Mutating a nanobody against a bacterial transcriptional regulator

The target was a bacterial transcriptional regulator. Its site combined beta strands with a neighboring helical surface and offered both hydrophobic and charged side chains.

Target sequence: MPRATVILREKVIDEEGNIVELTIWRVPVTSRAAEGVRYRLAFVRAGETTPAVLYDNHHPKGPHRHIEGVEEPYPFRGVDKLLVDFQADMRRIKGAGR

Starting binder, a nanobody of 126 residues: QVQLQESGGGLVQAGGSLTLSCAVSGLNNFFIAEGWFRQAPGKEREFVAAIKDLLDATYYTDSVKGRFTISRDNAKNTVFLQMNSLKPEDTAVYYCAAEKLTGSGSVTDEDDYEYWGQGTQVTVSS

A model of the two together, with the target as the first chain:
């Protein structure tokens, strides 16, 4: 049985205490894991526990993203696009000063 | 495809300042880090500074700490190296480099950087 392997595991905390946590695993492609990856990308503001930005494909309804608590489907278009999209949302939300 | 273009090199007197720029072109690419390396005549290329794309974490080799500052303008996809209090031993060709997802985690290892600029000469006269 093929094993899951890590593509990316990063955690960064800035001087304000904001946290970015990224985990991406390569997993066997199956009918339940058609993307061939499992990921969770989270941005949490300093002092908070709920992510202001969350990208997660372990969700019961399939790949989703959450922006300030608003959930929507997120079509997977590769790891590079996933990271670009997450970074853009994180920078926008962090820059808004919330 | 990804291309890196350095600018801002030149001749400067010791104690002076210089700002290097690295324009990054290419469609929708995520990088773990962008960095600066330098190579003095007759020496091996060495790490100078790096910035991680996530939350802009910065890293410096010991000999430049307090004198050099790396930063990024995300709107322009441009990385900067502000070099202050320059010394003759800072004379080198400075290279911009970018690290894609490789899994090594090191920002100081040049072997983890996939993309490189052509280099810009910095000369510090005494």
């Amino acid at each position: 049985m093929p094993r899951a392997t890590v593509i990316l595991r990063e955690k960064v905390i800035d001087e304000e205490g904001n946290i970015v946590e990224l985990t991406i695993w390569r997993v066997p492609v199956t009918s339940r894991a058609a993307e061939g990856v499992r990921y969770r990308l989270a941005f949490v503001r300093a002092g908070e526990t709920t992510p202001a930005v969350l990208y997660d494909n372990h969700h019961p309804k399939g790949p989703h993203r959450h922006i300030e608590g608003v959930e929507e489907p997120y079509p997977f278009r590769g790891v590079d696009k996933l990271l670009v999209d997450f970074q853009a949302d994180m920078r926008r939300i962090k820059g808004a000063g919330r | 495809q990804v291309q890196l273009q350095e600018s801002g090199g030149g001749l400067v007197q010791a104690g002076g300042s210089l700002t290097l720029s690295c324009a990054v072109s290419g469609l929708n690419n995520f990088f773990i880090a962008e960095g600066w390396f330098r190579q003095a005549p007759g020496k091996e290329r060495e790490f100078v500074a790096a910035i991680k794309d996530l939350l802009d974490a910065t890293y410096y080799t010991d000999s430049v700490k307090g004198r050099f500052t790396i930063s990024r303008d995300n709107a322009k996809n441009t990385v900067f190296l502000q070099m202050n209090s320059l010394k003759p031993e800072d004379t080198a060709v400075y290279y911009c480099a970018a690290e894609k997802l490789t899994g090594s985690g090191s920002v100081t290892d040049e072997d983890d950087y996939e993309y490189w600029g052509q280099g810009t000469q910095v000369t510090v006269s005494s």

The structures and binding effects described here, however plausible, were computed rather than measured. Residues are numbered sequentially along each chain, not by an antibody scheme. Each trial mutated the working design, meaning the best binder so far, and was compared with it. All mutations lay in the binder's three recognition loops, CDR1, CDR2 and CDR3.

Trial 1 combined Phe30Tyr in CDR1, Leu55Gly in CDR2 and Lys100Trp in CDR3. Phe30 had rested on target Leu83 and Gln87, Leu55 on target Val12, Asp14, Val20 and Lys94, and Lys100 had formed a salt bridge with target Asp80. All told, the variant was predicted to bind far more weakly. No reliable pose emerged, perhaps because a hydrophobic side chain and a charge pair were removed together.

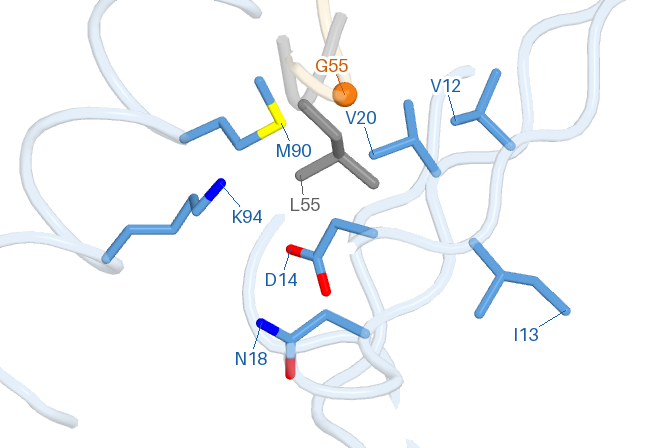
Leu55Gly near target Val12, Asp14 and Val20, with the old residue in gray, the new in orange and the target's in blue. Throughout, dashed lines are the polar contacts of just the one model drawn; the discussion ignores those that don't recur across predictions.

Trial 2 joined Phe30Tyr to Asp53Trp in CDR2 and Gly103Trp in CDR3. Phe30 lay on the helical surface, Asp53 made backbone hydrogen bonds to target Gln87 and Arg91, and Gly103 had no steady partner. The set was computed to be very unfavorable for binding. The binder could not be placed with confidence; two bulky tryptophans may have distorted its loops.

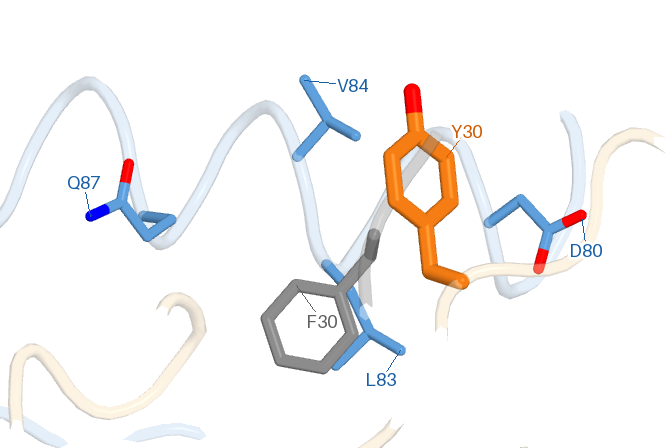
Phe30Tyr beside target Leu83, Val84 and Gln87.

Trial 3 tested Asn29Trp, Leu55Asp and Leu101Ile. Asn29 in CDR1 grazed target Val84, Leu55 covered target Val12 and Val20, and Leu101 in CDR3 met target Leu8 and Leu83. So altered, the binder was expected to bind much less readily. Its pose was uncertain, but aspartate at 55 would plausibly bring a negative charge against the valines and near target Asp14.

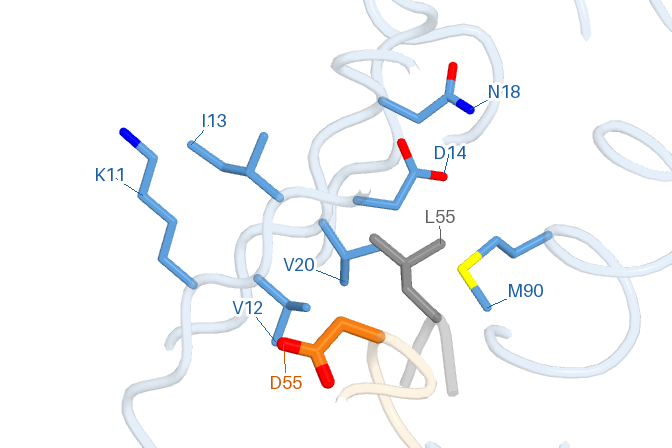
Leu55Asp, laid onto the earlier design's pose, near target Val12, Asp14 and Val20.

Trial 4 introduced Ala57Val in CDR2 with Glu99Arg and Ser104Asp in CDR3. Ala57 only brushed target Val12, and the other two had no steady contact. Following these mutations, the modelled complex was more stable, and the variant became the working design. Val57 packed against target Val12 and Asp14, while binder Leu55 gained target Asn18 and Ile19, and binder Ile32 reached target Glu10. Valine may have filled a gap over the strands. Arg99 and Asp104 found no steady partners, though they could have helped indirectly.

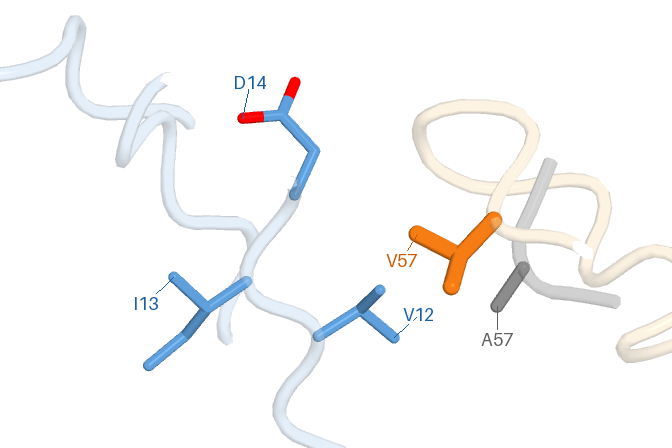
Ala57Val beside target Val12, Ile13 and Asp14.

Trial 5 made Asp53Phe, Leu55Lys and Val57Ala. Asp53 had a backbone hydrogen bond to target Arg91, Leu55 sat between the target's strands and its Lys94, and Val57 touched target Val12 and Asp14. With these in place, the binder was predicted to fall far short of the working design. No dependable pose was found. Lysine probably suited neither the hydrophobic surface nor the like charge of target Lys94.

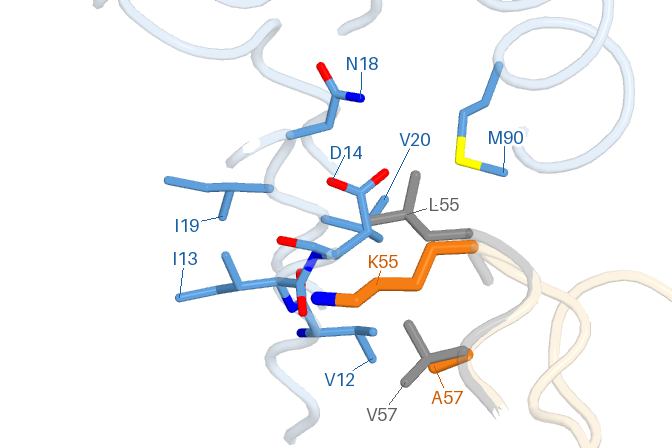
Leu55Lys and Val57Ala, laid onto the earlier design's pose, near target Val12, Asp14 and Val20.

Trial 6 tried Leu54Ile, Leu55Ala and Thr102Phe. Leu54 in CDR2 contacted target Val12, Val20 and Leu22, Leu55 spread across the strands, and Thr102 in CDR3 skimmed target Leu8 and Arg9. Overall, the variant was predicted to bind far more weakly. Ile54 reached target Phe86, Gln87 and Met90, and Phe102 met target Leu8, but Ala55 retained only target Val12. The added contacts apparently could not replace the broad packing of Leu55.

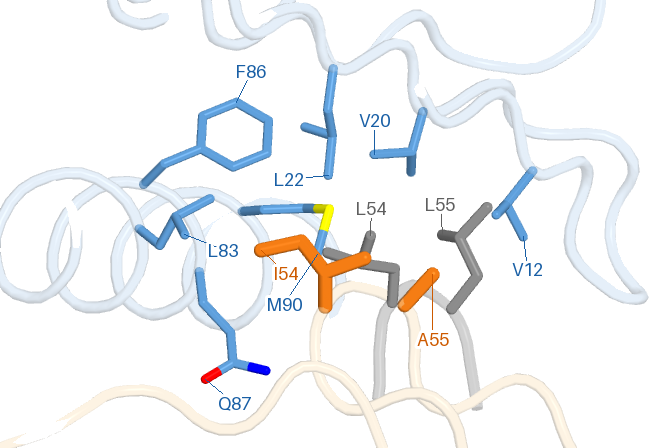
Leu55Ala and Leu54Ile among target Val12, Val20, Leu22 and Met90.

Trial 7 made Ile32Phe, Leu55Tyr and Leu101Phe. Ile32 in CDR1 leaned on target Glu10, Leu55 on the patch around target Val20, and Leu101 on target Leu8. These mutations were modelled as strongly unfavorable for binding. There was no trustworthy pose, and the rings may have been too large for spaces that held aliphatic side chains.

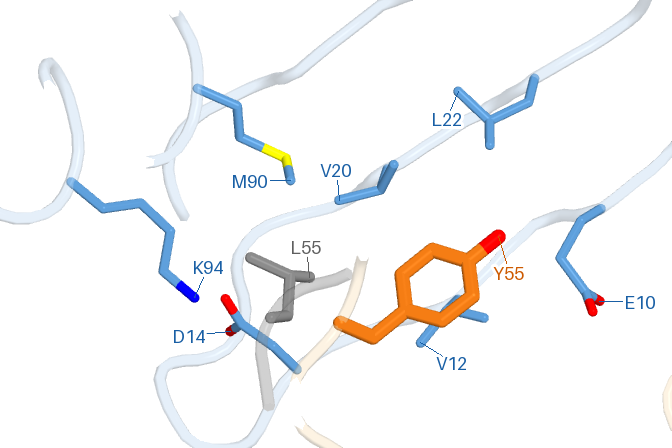
Leu55Tyr near target Val12, Val20, Met90 and Lys94.

Trial 8 combined Asn28Asp, Phe30Leu and Gly103Leu. Asn28 in CDR1 lightly touched target Asp80, Lys81 and Val84, Phe30 lay on target Leu83 and Gln87, and Gly103 had no lasting contact. Carrying these changes, the binder was expected to bind less readily. Asp28 had no partner, Leu30 moved to target Asp80, and Leu103 met target Val6. Binder Asp53 also lost its bond to target Arg91, suggesting that the loops had settled less well.

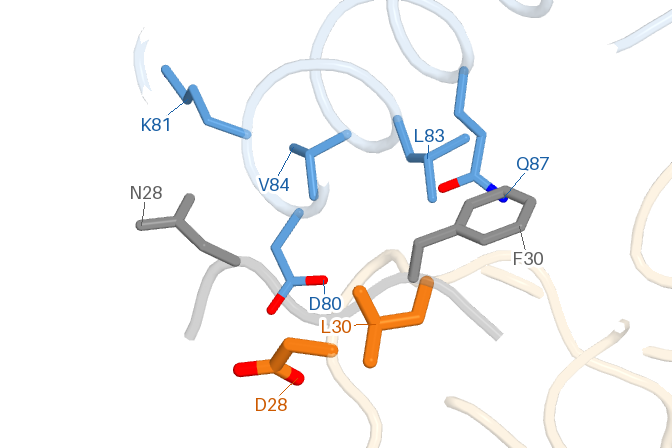
Phe30Leu and Asn28Asp near target Asp80, Lys81, Leu83 and Gln87.

Trial 9 tested Phe30Trp, Asp56Asn and Leu101Gly. Phe30 contacted target Leu83 and Gln87, Asp56 in CDR2 grazed target Arg91, and Leu101 rested on target Leu8. After these mutations, the computed complex was about equally stable, and they were not kept. Trp30 added target Leu8 and Val84 and a hydrogen bond to target Gln87. Asn56 had no steady contact, and Gly101 just brushed target Ile7. The larger ring may have made up for the missing leucine.

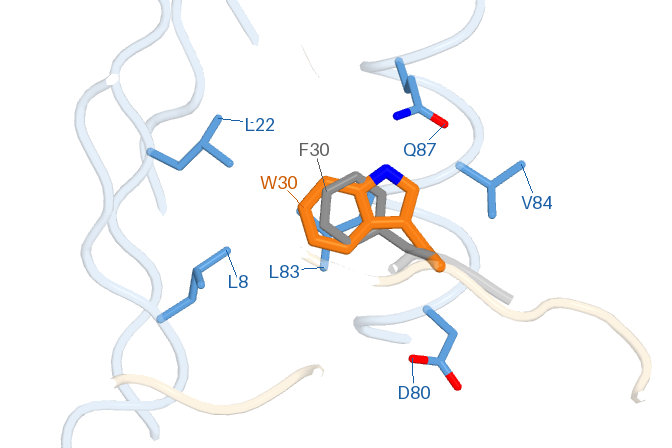
Phe30Trp among target Leu8, Leu83, Val84 and Gln87.

Trial 10 introduced Leu54Val, Leu55His and Gly103Asp. Both leucines packed against target Val12 and Val20, while Gly103 had no partner. With the three in place, the binder was predicted to underperform the working design by a wide margin. Its placement was unresolved; shortening one leucine and making the other polar probably weakened the hydrophobic face of CDR2.

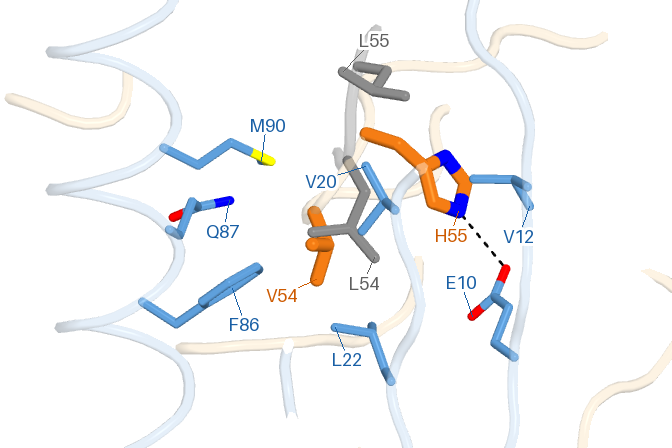
Leu55His and Leu54Val near target Val12, Val20, Leu22 and Met90.

Trial 11 made Phe30Tyr, Asp53Ile and Gly105Leu. Phe30 sat on target Leu83 and Gln87, Asp53 bonded to target Arg91, and Gly105 in CDR3 skimmed target Glu10. All told, the variant was computed to bind far more weakly. With no reliable pose, contacts could not explain the loss.

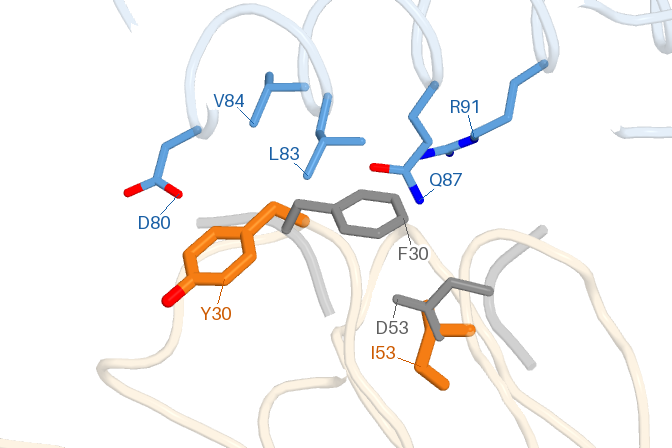
Phe30Tyr and Asp53Ile beside target Leu83, Gln87 and Arg91.

Trial 12 changed CDR3 through Lys100His, Thr102Gly and Gly103Glu. Lys100 paired with target Asp80, Thr102 grazed target Leu8 and Arg9, and Gly103 had no steady contact. The set was predicted to be favorable for binding and was carried into the working design. His100 hydrogen bonded to target Asp80, Gly102 made backbone-to-backbone hydrogen bonds with target Ile7 and Arg9, and Glu103 lay against target Val6 and formed a salt bridge with target Arg9. Glycine likely let the loop lie along the strand while glutamate matched its charge, though no mutation was tested alone.

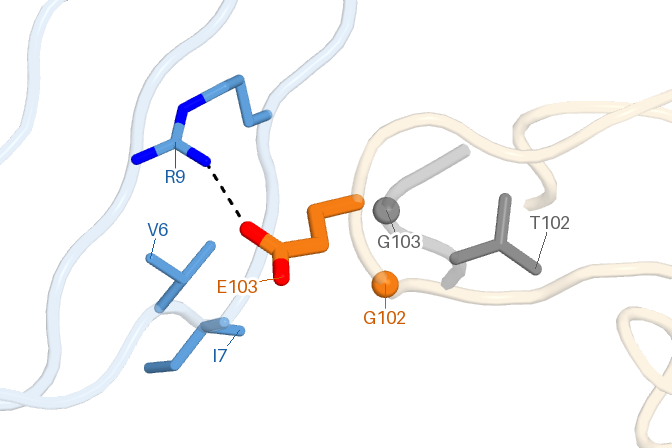
Thr102Gly and Gly103Glu beside target Val6, Ile7 and Arg9.

Trial 13 tried Phe30Glu, Leu55Lys and Leu101Pro. Phe30 and Leu55 held their earlier contacts on the helix and strands, and Leu101 now touched target Ile7 and Leu8. Thus mutated, the binder was expected to bind much less readily. No convincing pose formed. Charges had replaced hydrophobic contacts, and proline may have bent CDR3 away from the strand.

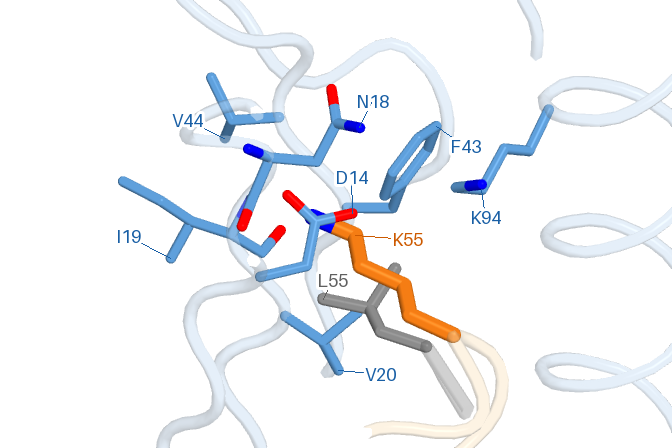
Leu55Lys, laid onto the earlier design's pose, near target Asp14, Val20 and Lys94.

Trial 14 combined Asn29Val, Glu34Met and Leu101Arg. Neither CDR1 residue had a steady contact, whereas Leu101 lay on target Ile7 and Leu8. Following these mutations, the modelled complex was far less stable. Val29 and Met34 found no partners, Arg101 kept only target Ile7, and binder His100 lost its bond to target Asp80. Arginine may have unsettled CDR3 on this nonpolar patch, although an indirect effect from CDR1 was also possible.

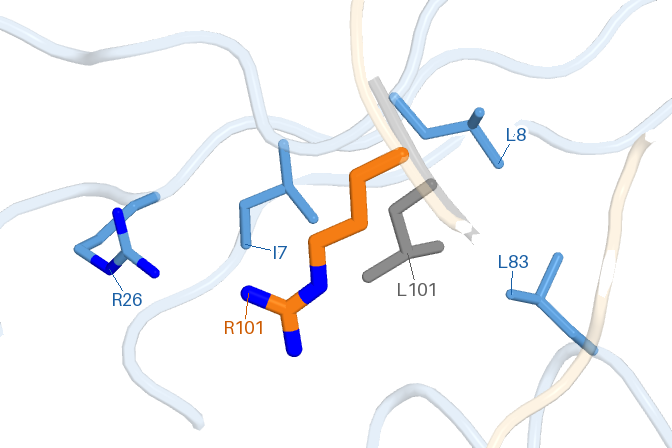
Leu101Arg near target Ile7, Leu8, Arg26 and Leu83.

Trial 15 tested Leu54Tyr, Arg99Ser and Leu101Ile. By now Leu54 nestled among target Val20, Leu22, Phe86, Gln87 and Met90, Arg99 formed a salt bridge with target Glu10, and Leu101 touched target Ile7 and Leu8. With these in place, the binder was predicted to trail the working design badly. The pose was uncertain; crowding by tyrosine and loss of the salt bridge were both plausible causes.

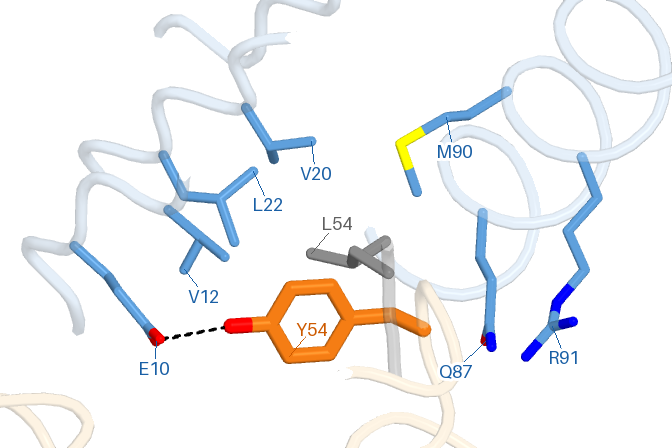
Leu54Tyr among target Val20, Leu22, Gln87 and Met90.

Trial 16 made Leu55Gly, His100Val and Glu103Val. Leu55 covered the patch around target Val12 and Val20, His100 bonded to target Asp80, and Glu103 paired with target Arg9. Altogether, the variant was computed to bind far more weakly. It had no dependable pose, probably because CDR2 packing and CDR3 polar contacts were stripped at once.

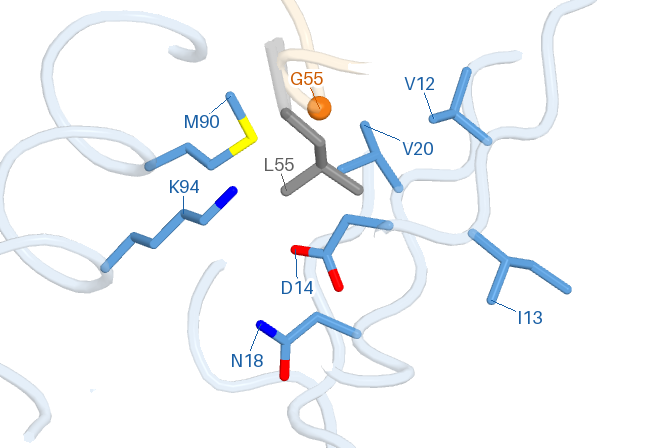
Leu55Gly near target Val12, Asp14, Val20 and Lys94.

Trial 17 introduced Ile32Val, Leu54Ala and Asp104Tyr. Ile32 touched target Leu8 and Glu10, Leu54 sat between strands and helix, and Asp104 paired its backbone with that of target Arg9. The combination was predicted to be very unfavorable for binding. The pose shifted, Val32 lost contact, and Ala54 merely grazed its surroundings. Tyr104 kept the backbone bond and added packing, so the two shortened side chains were the likelier cause.

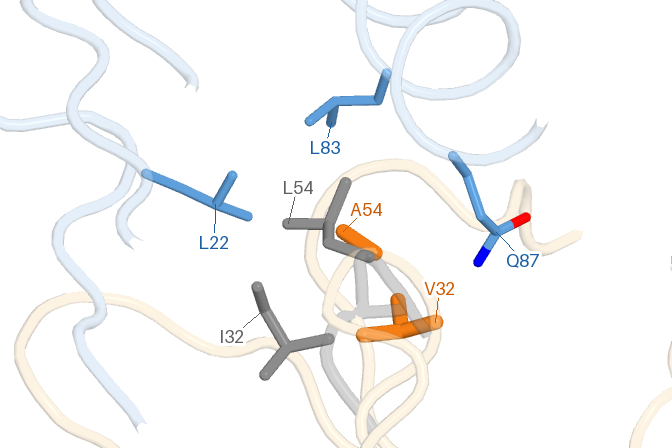
Leu54Ala and Ile32Val, with the old binder laid onto the new pose, near target Leu22, Leu83 and Gln87.

Trial 18 tried Ile32Thr, Gly102Ala and Glu103Leu. Ile32 rested on target Leu8 and Glu10, Gly102 bonded to target Ile7 and Arg9, and Glu103 met target Val6 and Arg9. Bearing these mutations, the binder was expected to bind much less readily. Thr32 lost contact, and Ala102 and Leu103 only brushed the strand. Losing both the backbone bonds at 102 and the salt bridge probably loosened CDR3.

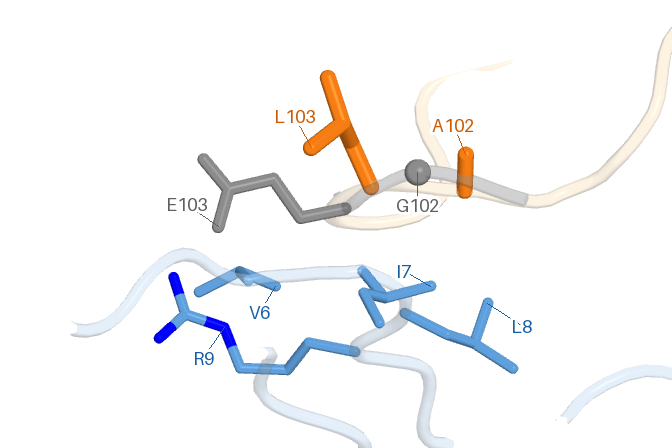
Glu103Leu and Gly102Ala beside target Val6, Ile7, Leu8 and Arg9.

Trial 19 combined Leu54Ile, Leu101Gly and Glu103Thr. Leu54 occupied the hollow lined by target Leu22 and Phe86, Leu101 touched target Ile7 and Leu8, and Glu103 met target Val6 and Arg9. Following these changes, the modelled complex was less stable. Ile54 lost target Phe86, Gly101 scarcely reached target Leu8, and Thr103 kept target Val6 without the salt bridge. Several modest losses seem to have added up.

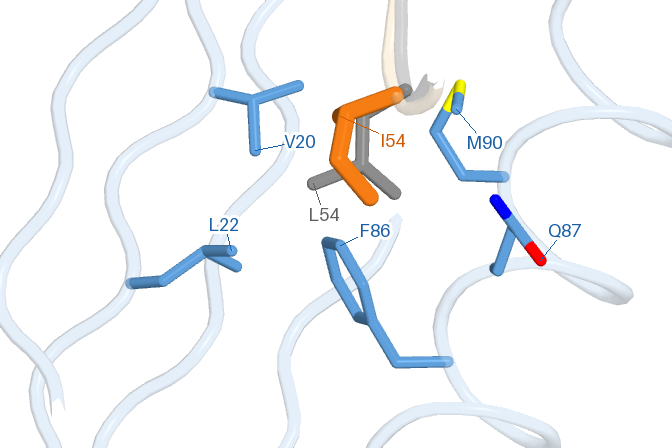
Leu54Ile among target Val20, Leu22, Phe86, Gln87 and Met90.

The best design overall came from trial 12 and was predicted to bind far better than the start, with a moderately confident interface. It carried Ala57Val, Glu99Arg, Lys100His, Thr102Gly, Gly103Glu and Ser104Asp.

Final sequence: QVQLQESGGGLVQAGGSLTLSCAVSGLNNFFIAEGWFRQAPGKEREFVAAIKDLLDVTYYTDSVKGRFTISRDNAKNTVFLQMNSLKPEDTAVYYCAARHLGEDGSVTDEDDYEYWGQGTQVTVSS

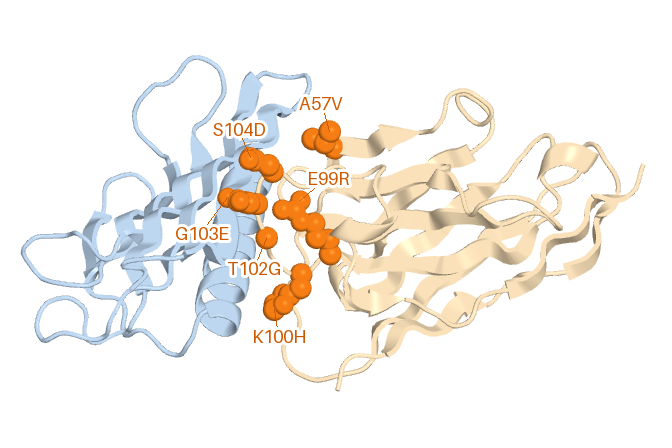
The final complex, with the target in pale blue, the binder in pale orange and side chains that differ from the start as orange spheres.

Because mutations always came in groups, preferences at single positions are inferences. The predictions favor a hydrophobic CDR2, with binder Leu54 between the target's strands and helix, Leu55 across target Val12 and Val20, and Val57 alongside, while Asp53 keeps a backbone bond to target Arg91. In CDR1 they favor Ile32 against target Leu8 and Glu10, and phenylalanine, or possibly tryptophan, at 30 against target Leu83 and Gln87.

In CDR3, they favor backbone pairing with target Ile7 and Arg9 through binder Gly102 and position 104. Complementary polar side chains surround that pairing: Arg99 for target Glu10, His100 for target Asp80 and Glu103 for target Arg9. Leucine suits position 101, although glycine was tolerated in a variant with Trp30. The predictions argue against shrinking or enlarging the CDR2 leucines, putting charge at 55 or 101, placing large hydrophobic residues at 53, and giving up the glycine and glutamate at 102 and 103.